The antibody Fv covers a helical surface of the terminase small subunit from an unclassified Schitoviridae phage. Its heavy chain rests on a patch of small side chains bordered by an arginine and a tryptophan. Both chains meet a central band of mixed charge, and the light chain continues over two leucines and a stretch near the target's N terminus.

Target: MSEIQSNIEQTEERIAVLKVQIALRDRLLRLQNNSDFTKLINEEFLVKEAARFVQLSQDPALPNDEARRDALQLAQATGHLKRWFSAIITMGNVAERDLRDNEALIEELRAAGDAE

Starting design: VH: EVQLLESGGGLVQPGGSLRLSCAASGFIVEENAMSWVRQAPGKGLEWVSSIAAFLDVTYYADSVKGRFTISRDNSKNTLYLQMNSLRAEDTAVYYCARNPGGGVDPDDDRSVWGQGTTVTVSS VL: QAVLTQPASLSASPGASASLTCTLRSGFNVFFYRIYWYQQKPGSPPQYLLRYYTRSDKQQGSGVPSRFSGSKDASANAGILLISGLQSEDEADYYCMIIHNNRFVFGGGTKLTVL

Backbone model:
Amino acid sequence: MSEIQSNIEQTEERIAVLKVQIALRDRLLRLQNNSDFTKLINEEFLVKEAARFVQLSQDPALPNDEARRDALQLAQATGHLKRWFSAIITMGNVAERDLRDNEALIEELRAAGDAE
Amino acid sequence: EVQLLESGGGLVQPGGSLRLSCAASGFIVEENAMSWVRQAPGKGLEWVSSIAAFLDVTYYADSVKGRFTISRDNSKNTLYLQMNSLRAEDTAVYYCARNPGGGVDPDDDRSVWGQGTTVTVSS
Amino acid sequence: QAVLTQPASLSASPGASASLTCTLRSGFNVFFYRIYWYQQKPGSPPQYLLRYYTRSDKQQGSGVPSRFSGSKDASANAGILLISGLQSEDEADYYCMIIHNNRFVFGGGTKLTVL
């Protein structure tokens, strides 16, 4: 009895953590359905601004190689944001799978506790 | 077909360096968490390092921290392990692995390993 | 303190069953971990056998015979690999593994001898 109840409580704590990760994914997905977000972030920043920084890195008016590396690092930063979005979605999908498993597990634990 | 093929092993003196490569086919390395695992002669399996999907978040076993660097080249679909300051105890077969359940399709949680590449650290 | 403990060796007769244990250290609850099992024959890389999480969430590796199965013993805090109908080709080293904090954690391995 005490062990079954302890496992139920630990499973509930895990479910709460998983829901936080899923909620973060869902926030991003809602933003991706907003046309102002997709135009400004997905198109203007992630694509057009990244291309501009790459072109800037070859501008002969830049004073030195450090400035050229800085411009490339700015382009790389836009790529990092895109990869971060992909990571948030992936981690949320993993958390959703784990949530399904933990919800099924807690039902088994409650049934076992009732039978005892 | 999902395949992993390691290369870059060889004989090296203590204090030397090697870079191991792991070419992947049938899946995208960037989309999956990836790991290196090693096995010293006559010994068990030891996790060495991992890298997260999409981000360059890396993890290292205490025995290799500061000496080894895991990385990937997404354009070549290839995982790397840069090994510096090599020691005799680093002698092992090194395996590349895709982390089960750590990628864009979490229901694809099959464990996938390469055939290994041998590193020998000896004077 | 090893996180996963496996007996160093186990012997069983052809046609019998072998039960290989993978015990988690105090502070780890086997109930919350997927337990991965690998077979390794001499001179070969490890081969994935199966993974066990719950009765309804388990996976057999590609081409792995159904006589290999996984389970958990909650009272022993252990994952179990059961090999029934033992054949001579089952003689190998067997490793268990969990993923904890994005790291693979392996047991020390069990050498199964089929006499």
């Amino acid at each position: 009895m005490s062990e079954i109840q302890s496992n139920i409580e630990q499973t509930e704590e895990r479910i709460a953590v998983l829901k936080v990760q899923i909620a973060l994914r869902d926030r991003l997905l809602r933003l991706q359905n907003n046309s102002d977000f997709t135009k400004l972030i997905n198109e203007e920043f992630l694509v057009k601004e990244a291309a501009r920084f790459v072109q800037l890195s070859q501008d002969p008016a830049l004073p030195n190689d450090e400035a050229r590396r800085d411009a490339l690092q700015l382009a790389q930063a836009t790529g990092h944001l895109k990869r971060w979005f992909s990571a948030i979605i992936t981690m949320g999908n993993v958390a959703e799978r784990d949530l399904r498993d933990n919800e099924a597990l807690i039902e088994e634990l409650r049934a076992a506790g009732d039978a005892e | 077909e999902v395949q992993l093929l390691e290369s870059g092993g060889g004989l090296v003196q203590p204090g030397g360096s090697l870079r191991l490569s792991c070419a992947a086919s049938g899946f995208i390395v960037e989309e999956n968490a990836m790991s290196w695992v090693r096995q010293a002669p006559g010994k068990g399996l030891e996790w060495v390092s991992s890298i997260a999907a999409f981000l360059d978040v890396t993890y290292y076993a205490d025995s290799v921290k500061g000496r080894f660097t895991i990385s990937r080249d997404n354009s070549k679909n290839t995982l790397y392990l840069q090994m510096n300051s090599l020691r005799a105890e680093d002698t092992a077969v090194y395996y590349c692995a895709r982390n089960p359940g750590g990628g864009v399709d979490p229901d694809d949680d099959r464990s996938v390993w390469g055939q290994g590449t041998t590193v020998t650290v000896s004077s | 303190q090893a996180v996963l403990t496996q007996p160093a060796s186990l012997s069983a007769s052809p046609g019998a069953s072998a039960s290989l244990t993978c015990t988690l250290r105090s502070g780890f609850n086997v109930f919350f971990y997927r337990i991965y099992w690998y077979q390794q024959k001499p001179g070969s890389p490890p081969q994935y056998l199966l993974r066990y999480y719950t009765r309804s969430d388990k996976q057999q590796g590609s081409g792995v015979p159904s006589r290999f199965s996984g389970s958990k013993d909650a009272s022993a805090n252990a994952g179990i690999l059961l090999i029934s109908g033992l054949q001579s080709e089952d003689e190998a080293d067997y490793y268990c593994m969990i993923i904890h904090n994005n790291r693979f954690v392996f047991g020390g391995g069990t050498k199964l001898t089929v006499l």

Numbering runs sequentially along each chain, not by an antibody scheme. Every structure and outcome here is computed, and none comes from measurement.

At the start, heavy-chain Phe54 and Leu55 sit around target Ala87, while heavy-chain Asp107 and Asp109 pair with target arginines. Light-chain Arg34 forms salt bridges with target Asp98 and Asp101, and light-chain Phe31 and Phe32 reach the N-terminal stretch.

## Mutant 1: heavy-chain position 54

Heavy-chain Phe54Glu comes out far behind the starting design in the prediction. In CDR-H2, the phenylalanine lies against target Arg83, Ser86 and Ala87, and its backbone hydrogen-bonds to Arg83. The mutant cannot be placed reliably, which suggests that a possible charge pair with Arg83 is no substitute for the ring's packing.

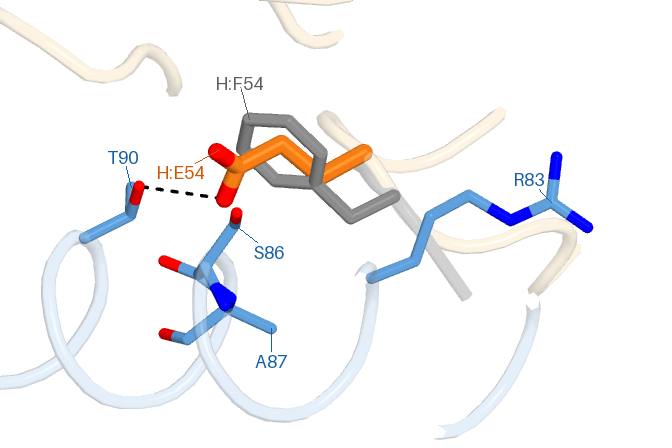
Heavy-chain Phe54Glu, with the old side chain in gray, the new one in orange, and target Arg83, Ser86, Ala87 and Thr90 in blue. These views use one predicted model apiece and draw its polar contacts as dashes; only those that persist from model to model count as bonds in the text.

## Mutant 2: heavy-chain position 30

Heavy-chain Glu30Asn is expected to hurt. This CDR-H1 glutamate only grazes target Arg83, yet the mutant has no dependable binding geometry. Longer-range attraction to the arginine may matter, but so slight a contact does not explain the result.

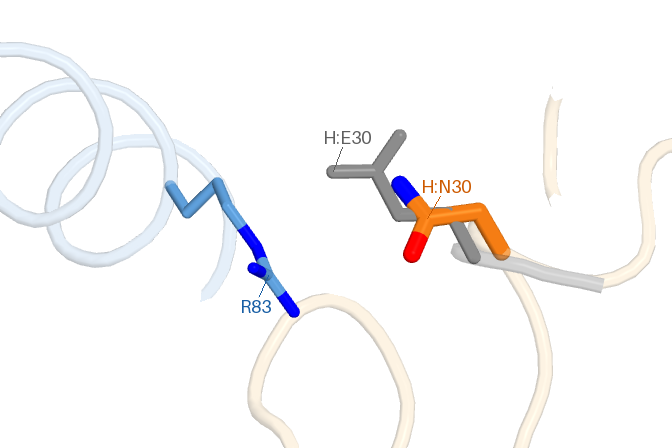
Heavy-chain Glu30Asn beside target Arg83.

## Mutant 3: heavy-chain position 55

With heavy-chain Leu55Asp, predicted binding is sharply reduced. The CDR-H2 leucine nestles against target Arg83, Trp84 and Ala87, whereas the aspartate mutant finds no convincing placement. A short, charged group is probably costly to strip of water against this surface. The starting design remains the best design so far.

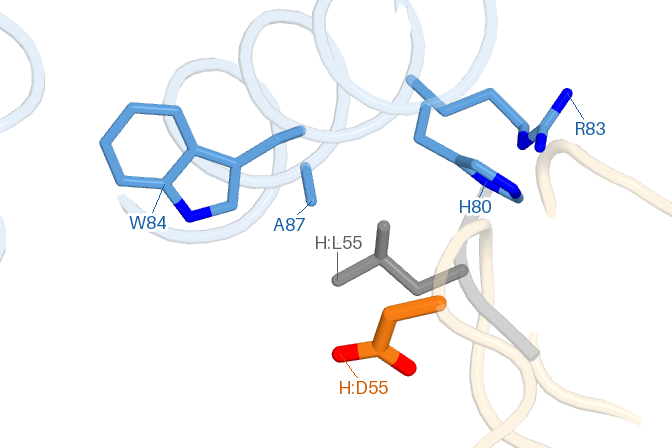
Heavy-chain Leu55Asp with target His80, Arg83, Trp84 and Ala87.

## Mutant 4: light-chain position 31

Light-chain Phe31Ile comes out ahead in the prediction and is carried forward. The CDR-L1 phenylalanine touches target Asn7, Leu105 and Leu109, and isoleucine keeps Asn7 and Leu109. Since it does better while giving up a contact, the smaller branched side chain may simply fit more comfortably.

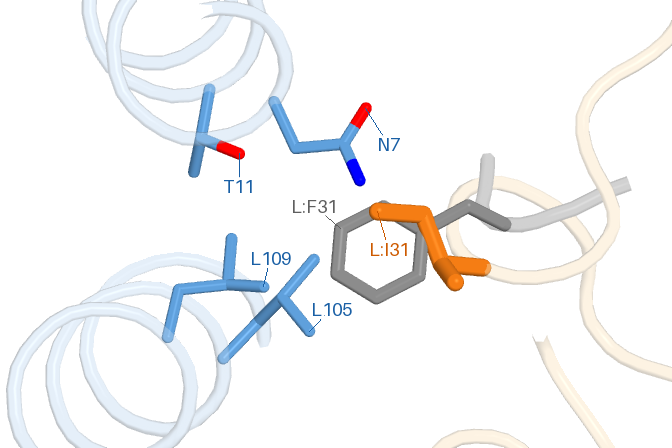
Light-chain Phe31Ile among target Asn7, Thr11, Leu105 and Leu109.

## Mutant 5: light-chain position 53

Adding light-chain Tyr53Phe improves predicted binding, so the best design so far now carries Ile31 and Phe53. The CDR-L2 ring stays against target Asp101 but loses its hydrogen bond to Asn102. Light-chain Asn29 gains a hydrogen bond to target Gln10, while light-chain Ile31, Arg34 and Thr54 let go of target Leu109, Asp98 and Leu105, respectively. The contacts do not readily explain the gain, though burying the hydroxyl may cost more than its bond repays.

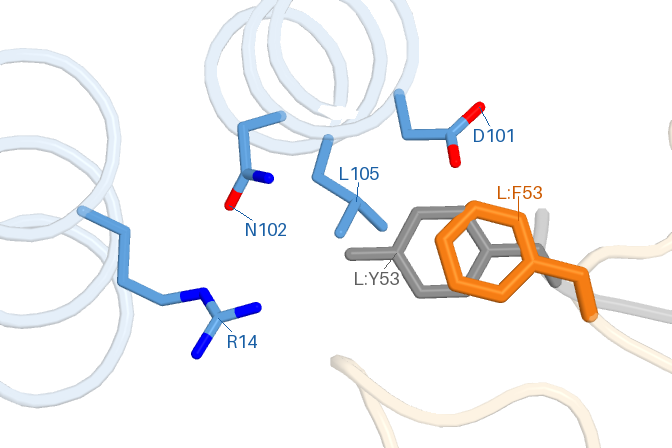
Light-chain Tyr53Phe near target Arg14, Asp101, Asn102 and Leu105.

## Mutant 6: light-chain position 32

Light-chain Phe32Leu is inferior by the score and is not kept. The CDR-L1 ring spans target Gln10, Thr11, Arg14 and Leu105, but leucine reaches only the first two. The lost coverage apparently outweighs a restored salt bridge between light-chain Arg34 and target Asp98.

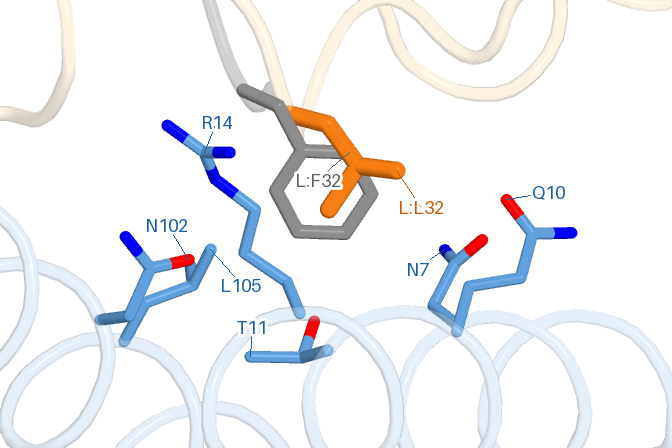
Light-chain Phe32Leu with target Gln10, Thr11, Arg14 and Leu105.

## Mutant 7: heavy-chain 55 and light-chain 34

Together, heavy-chain Leu55Asp and light-chain Arg34Lys fall behind the best design so far in the prediction. The aspartate retains target Ala87 but loses Arg83 and Trp84. In CDR-L1, the lysine preserves the salt bridge to target Asp101 and stays near the like-charged Arg97 without resting on it. Mutant 3 makes the aspartate the likelier culprit, but the lysine's own effect is not isolated.

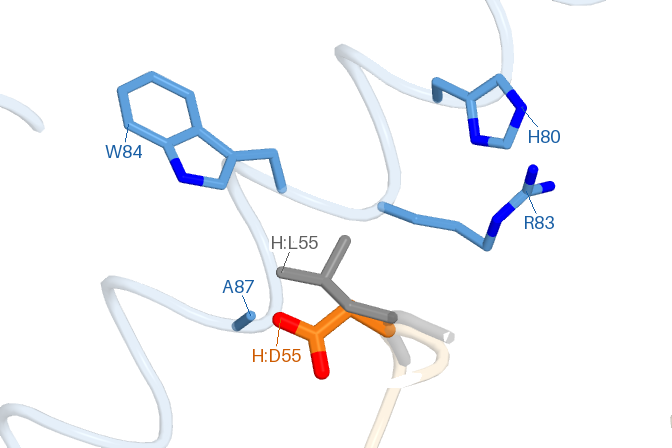
Heavy-chain Leu55Asp beside target His80, Arg83, Trp84 and Ala87.

## Mutant 8: heavy-chain position 54

Heavy-chain Phe54Met is expected to hurt badly. In the best design so far, the ring presses on target Arg83, Ser86, Ala87 and Thr90. Methionine merely brushes them, and neighbouring heavy-chain Leu55 loses target Trp84. Hydrophobicity alone seems insufficient: the flat, rigid ring probably both covers the patch and steadies the loop.

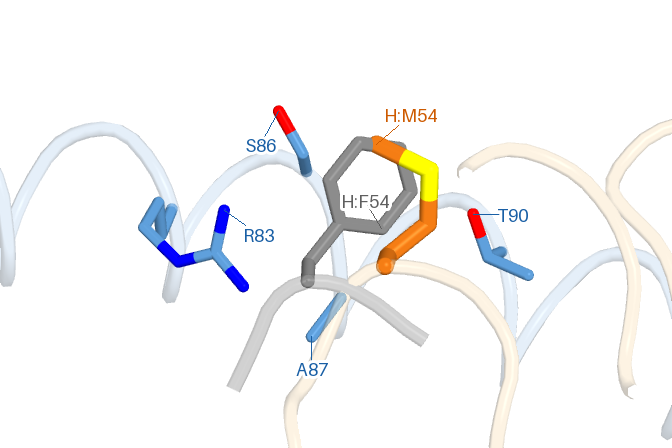
Heavy-chain Phe54Met with target Arg83, Ser86, Ala87 and Thr90.

## Mutant 9: light-chain positions 29 and 34

The combination of light-chain Asn29Phe and Arg34Phe is far inferior by the score. Asn29 hydrogen-bonds to target Asn7 and Gln10, and Arg34 pairs with target Asp101. A phenylalanine side chain can do neither job, and no trustworthy complex emerges. Either CDR-L1 edit, or both, could be responsible.

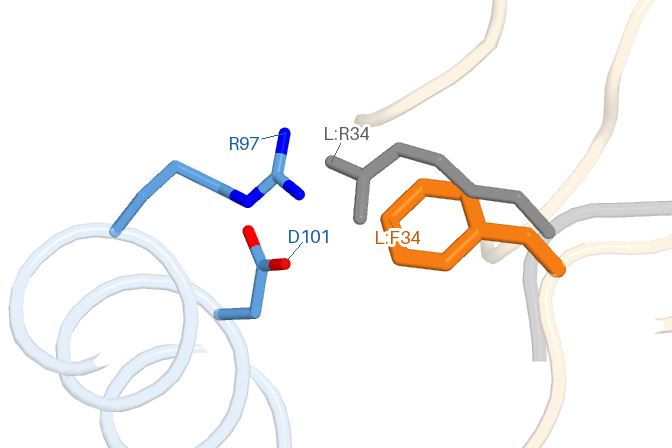
Light-chain Arg34Phe, laid onto the earlier design's pose, with target Arg97 and Asp101.

## Mutant 10: light-chain position 34

Predicted binding is reduced by light-chain Arg34Pro. Arginine lies along target Arg97 and bridges to Asp101, while proline makes no lasting contact and may also constrain the loop. Light-chain Arg51 takes over the bridge to Asp101, but this apparently does not make up the loss.

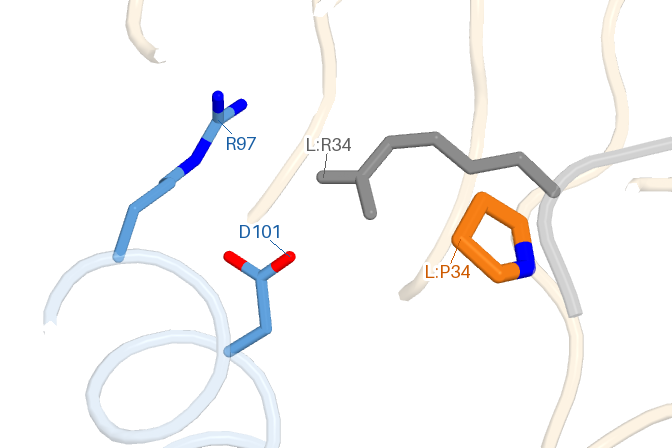
Light-chain Arg34Pro near target Arg97 and Asp101.

## Mutant 11: heavy-chain positions 54 and 55

Heavy-chain Phe54Tyr with Leu55Tyr comes out far behind in the prediction. Tyr54 keeps target Ser86, Ala87 and Thr90, and Tyr55 keeps target Trp84 and Ala87, even adding a hydrogen bond to Trp84. Both, however, lose their packing against target Arg83. The patch may tolerate extra bulk or hydroxyls poorly, although the two edits cannot be separated.

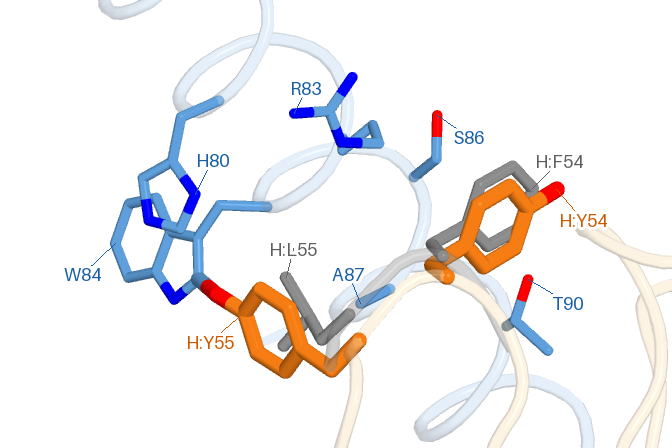
Heavy-chain Phe54Tyr and Leu55Tyr with target Arg83, Trp84, Ser86, Ala87 and Thr90.

## Mutant 12: light-chain position 31

By the score, light-chain Ile31Val is inferior to the best design so far. Isoleucine leans on target Asn7, valine touches Leu105 instead, and light-chain Asn29 loses its hydrogen bond to target Gln10. Taken with mutant 4, this suggests a preferred size between valine and phenylalanine.

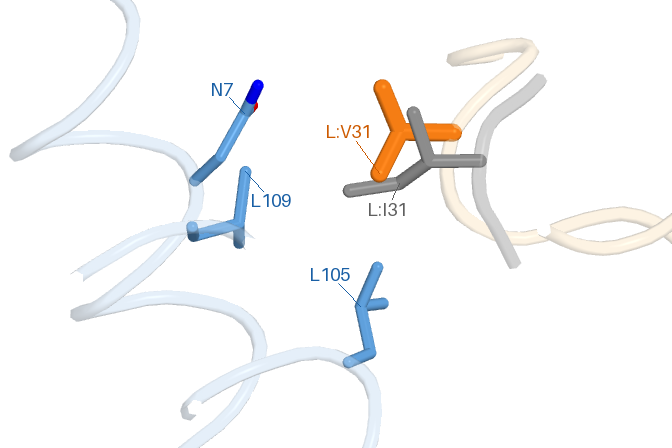
Light-chain Ile31Val among target Asn7, Leu105 and Leu109.

## Mutant 13: light-chain position 34

Light-chain Arg34Glu greatly reduces predicted binding. Reversing the charge swaps partners: glutamate forms a salt bridge with target Arg97 but sits close to the negative Asp101. New light-chain contacts with target Leu105, Glu108 and Leu109 do not rescue it. The acidic neighbour probably matters more here, perhaps because heavy-chain aspartate already offsets the charge on Arg97.

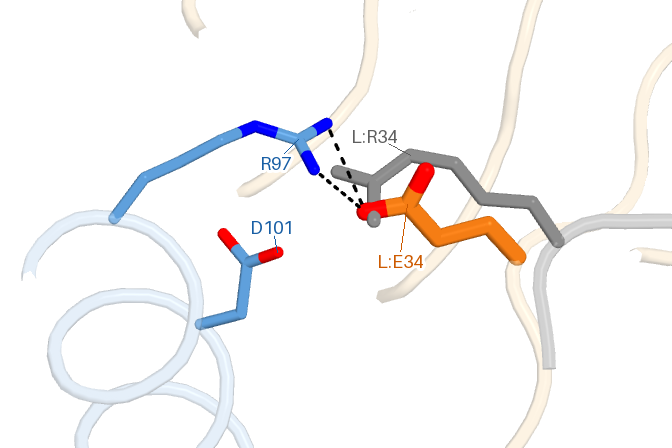
Light-chain Arg34Glu beside target Arg97 and Asp101.

## Mutant 14: heavy-chain position 103

Heavy-chain Gly103Met is expected to hurt and is set aside. Either residue at this CDR-H3 position only skims target Thr90 and Val94, so the local contacts offer no explanation. Farther off, the light chain regains contacts with target Asp98, Leu105 and Leu109 but loses the hydrogen bond to Gln10. Glycine may permit a loop shape that methionine disfavours.

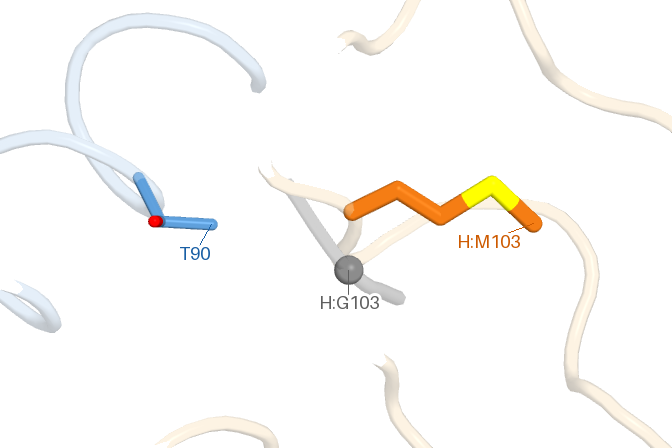
Heavy-chain Gly103Met near target Thr90.

## Mutant 15: heavy-chain 33 and light-chain 57

Heavy-chain Ala33Glu plus light-chain Asp57Arg is superior by the score, and both edits are kept. In CDR-L2, Asp57 sits close to the like-charged target Asp101. Arginine turns that encounter into a salt bridge and lies along target Arg100, Asp101 and Ala104, despite Arg100's positive charge. Heavy-chain position 33, in CDR-H1, has no consistent contact before or after, so the arginine is the more plausible contributor, though no mutant isolates it. The shifts elsewhere match those in mutant 14 and are therefore unlikely to explain the gain alone.

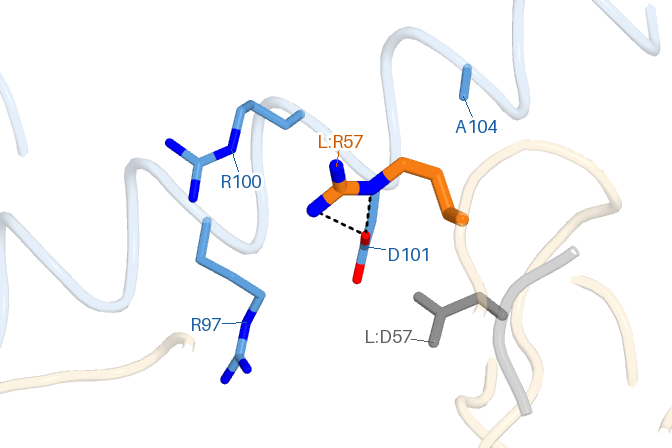
Light-chain Asp57Arg with target Arg97, Arg100, Asp101 and Ala104.

## The resulting design

Mutant 15 is the best overall, carrying heavy-chain Ala33Glu and light-chain Phe31Ile, Tyr53Phe and Asp57Arg. It comes out far ahead of the start in the prediction, with moderate confidence in the modelled interface.

Final design: VH: EVQLLESGGGLVQPGGSLRLSCAASGFIVEENEMSWVRQAPGKGLEWVSSIAAFLDVTYYADSVKGRFTISRDNSKNTLYLQMNSLRAEDTAVYYCARNPGGGVDPDDDRSVWGQGTTVTVSS VL: QAVLTQPASLSASPGASASLTCTLRSGFNVIFYRIYWYQQKPGSPPQYLLRYFTRSRKQQGSGVPSRFSGSKDASANAGILLISGLQSEDEADYYCMIIHNNRFVFGGGTKLTVL

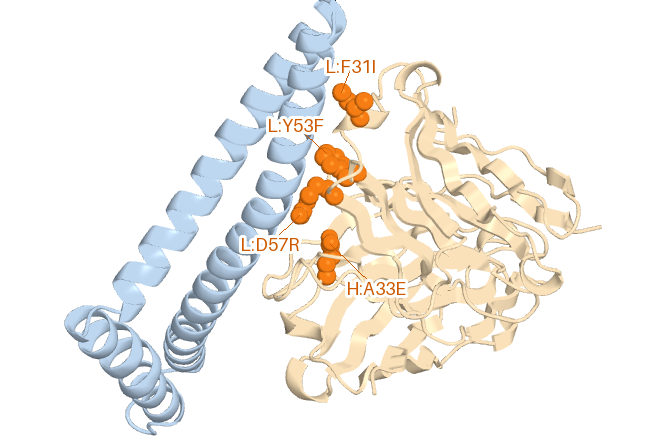
The final complex, with the target in pale blue, the binder in pale orange and the side chains that differ from the start as orange spheres.

## What this target wants

Around target Ala87, the predictions favour closely fitted nonpolar side chains: phenylalanine at heavy-chain 54 and leucine at 55. They argue against an acid at either position, methionine at 54, or tyrosines at both.

Across the charged band, they favour heavy-chain Asp107 and Asp109 facing target Arg100 and Arg97, with heavy-chain Pro106 packed alongside. Target Asp101 is best met by light-chain Arg34, Phe53 and probably Arg57. Proline and especially glutamate are disfavoured at light-chain 34.

Where the target's N-terminal stretch meets Leu105 and Leu109, the preferred light chain has hydrogen-bonding Asn29, mid-sized Ile31 and aromatic Phe32. The predictions also favour keeping heavy-chain Glu30 and Gly103, so a residue with little contact is not necessarily free to change.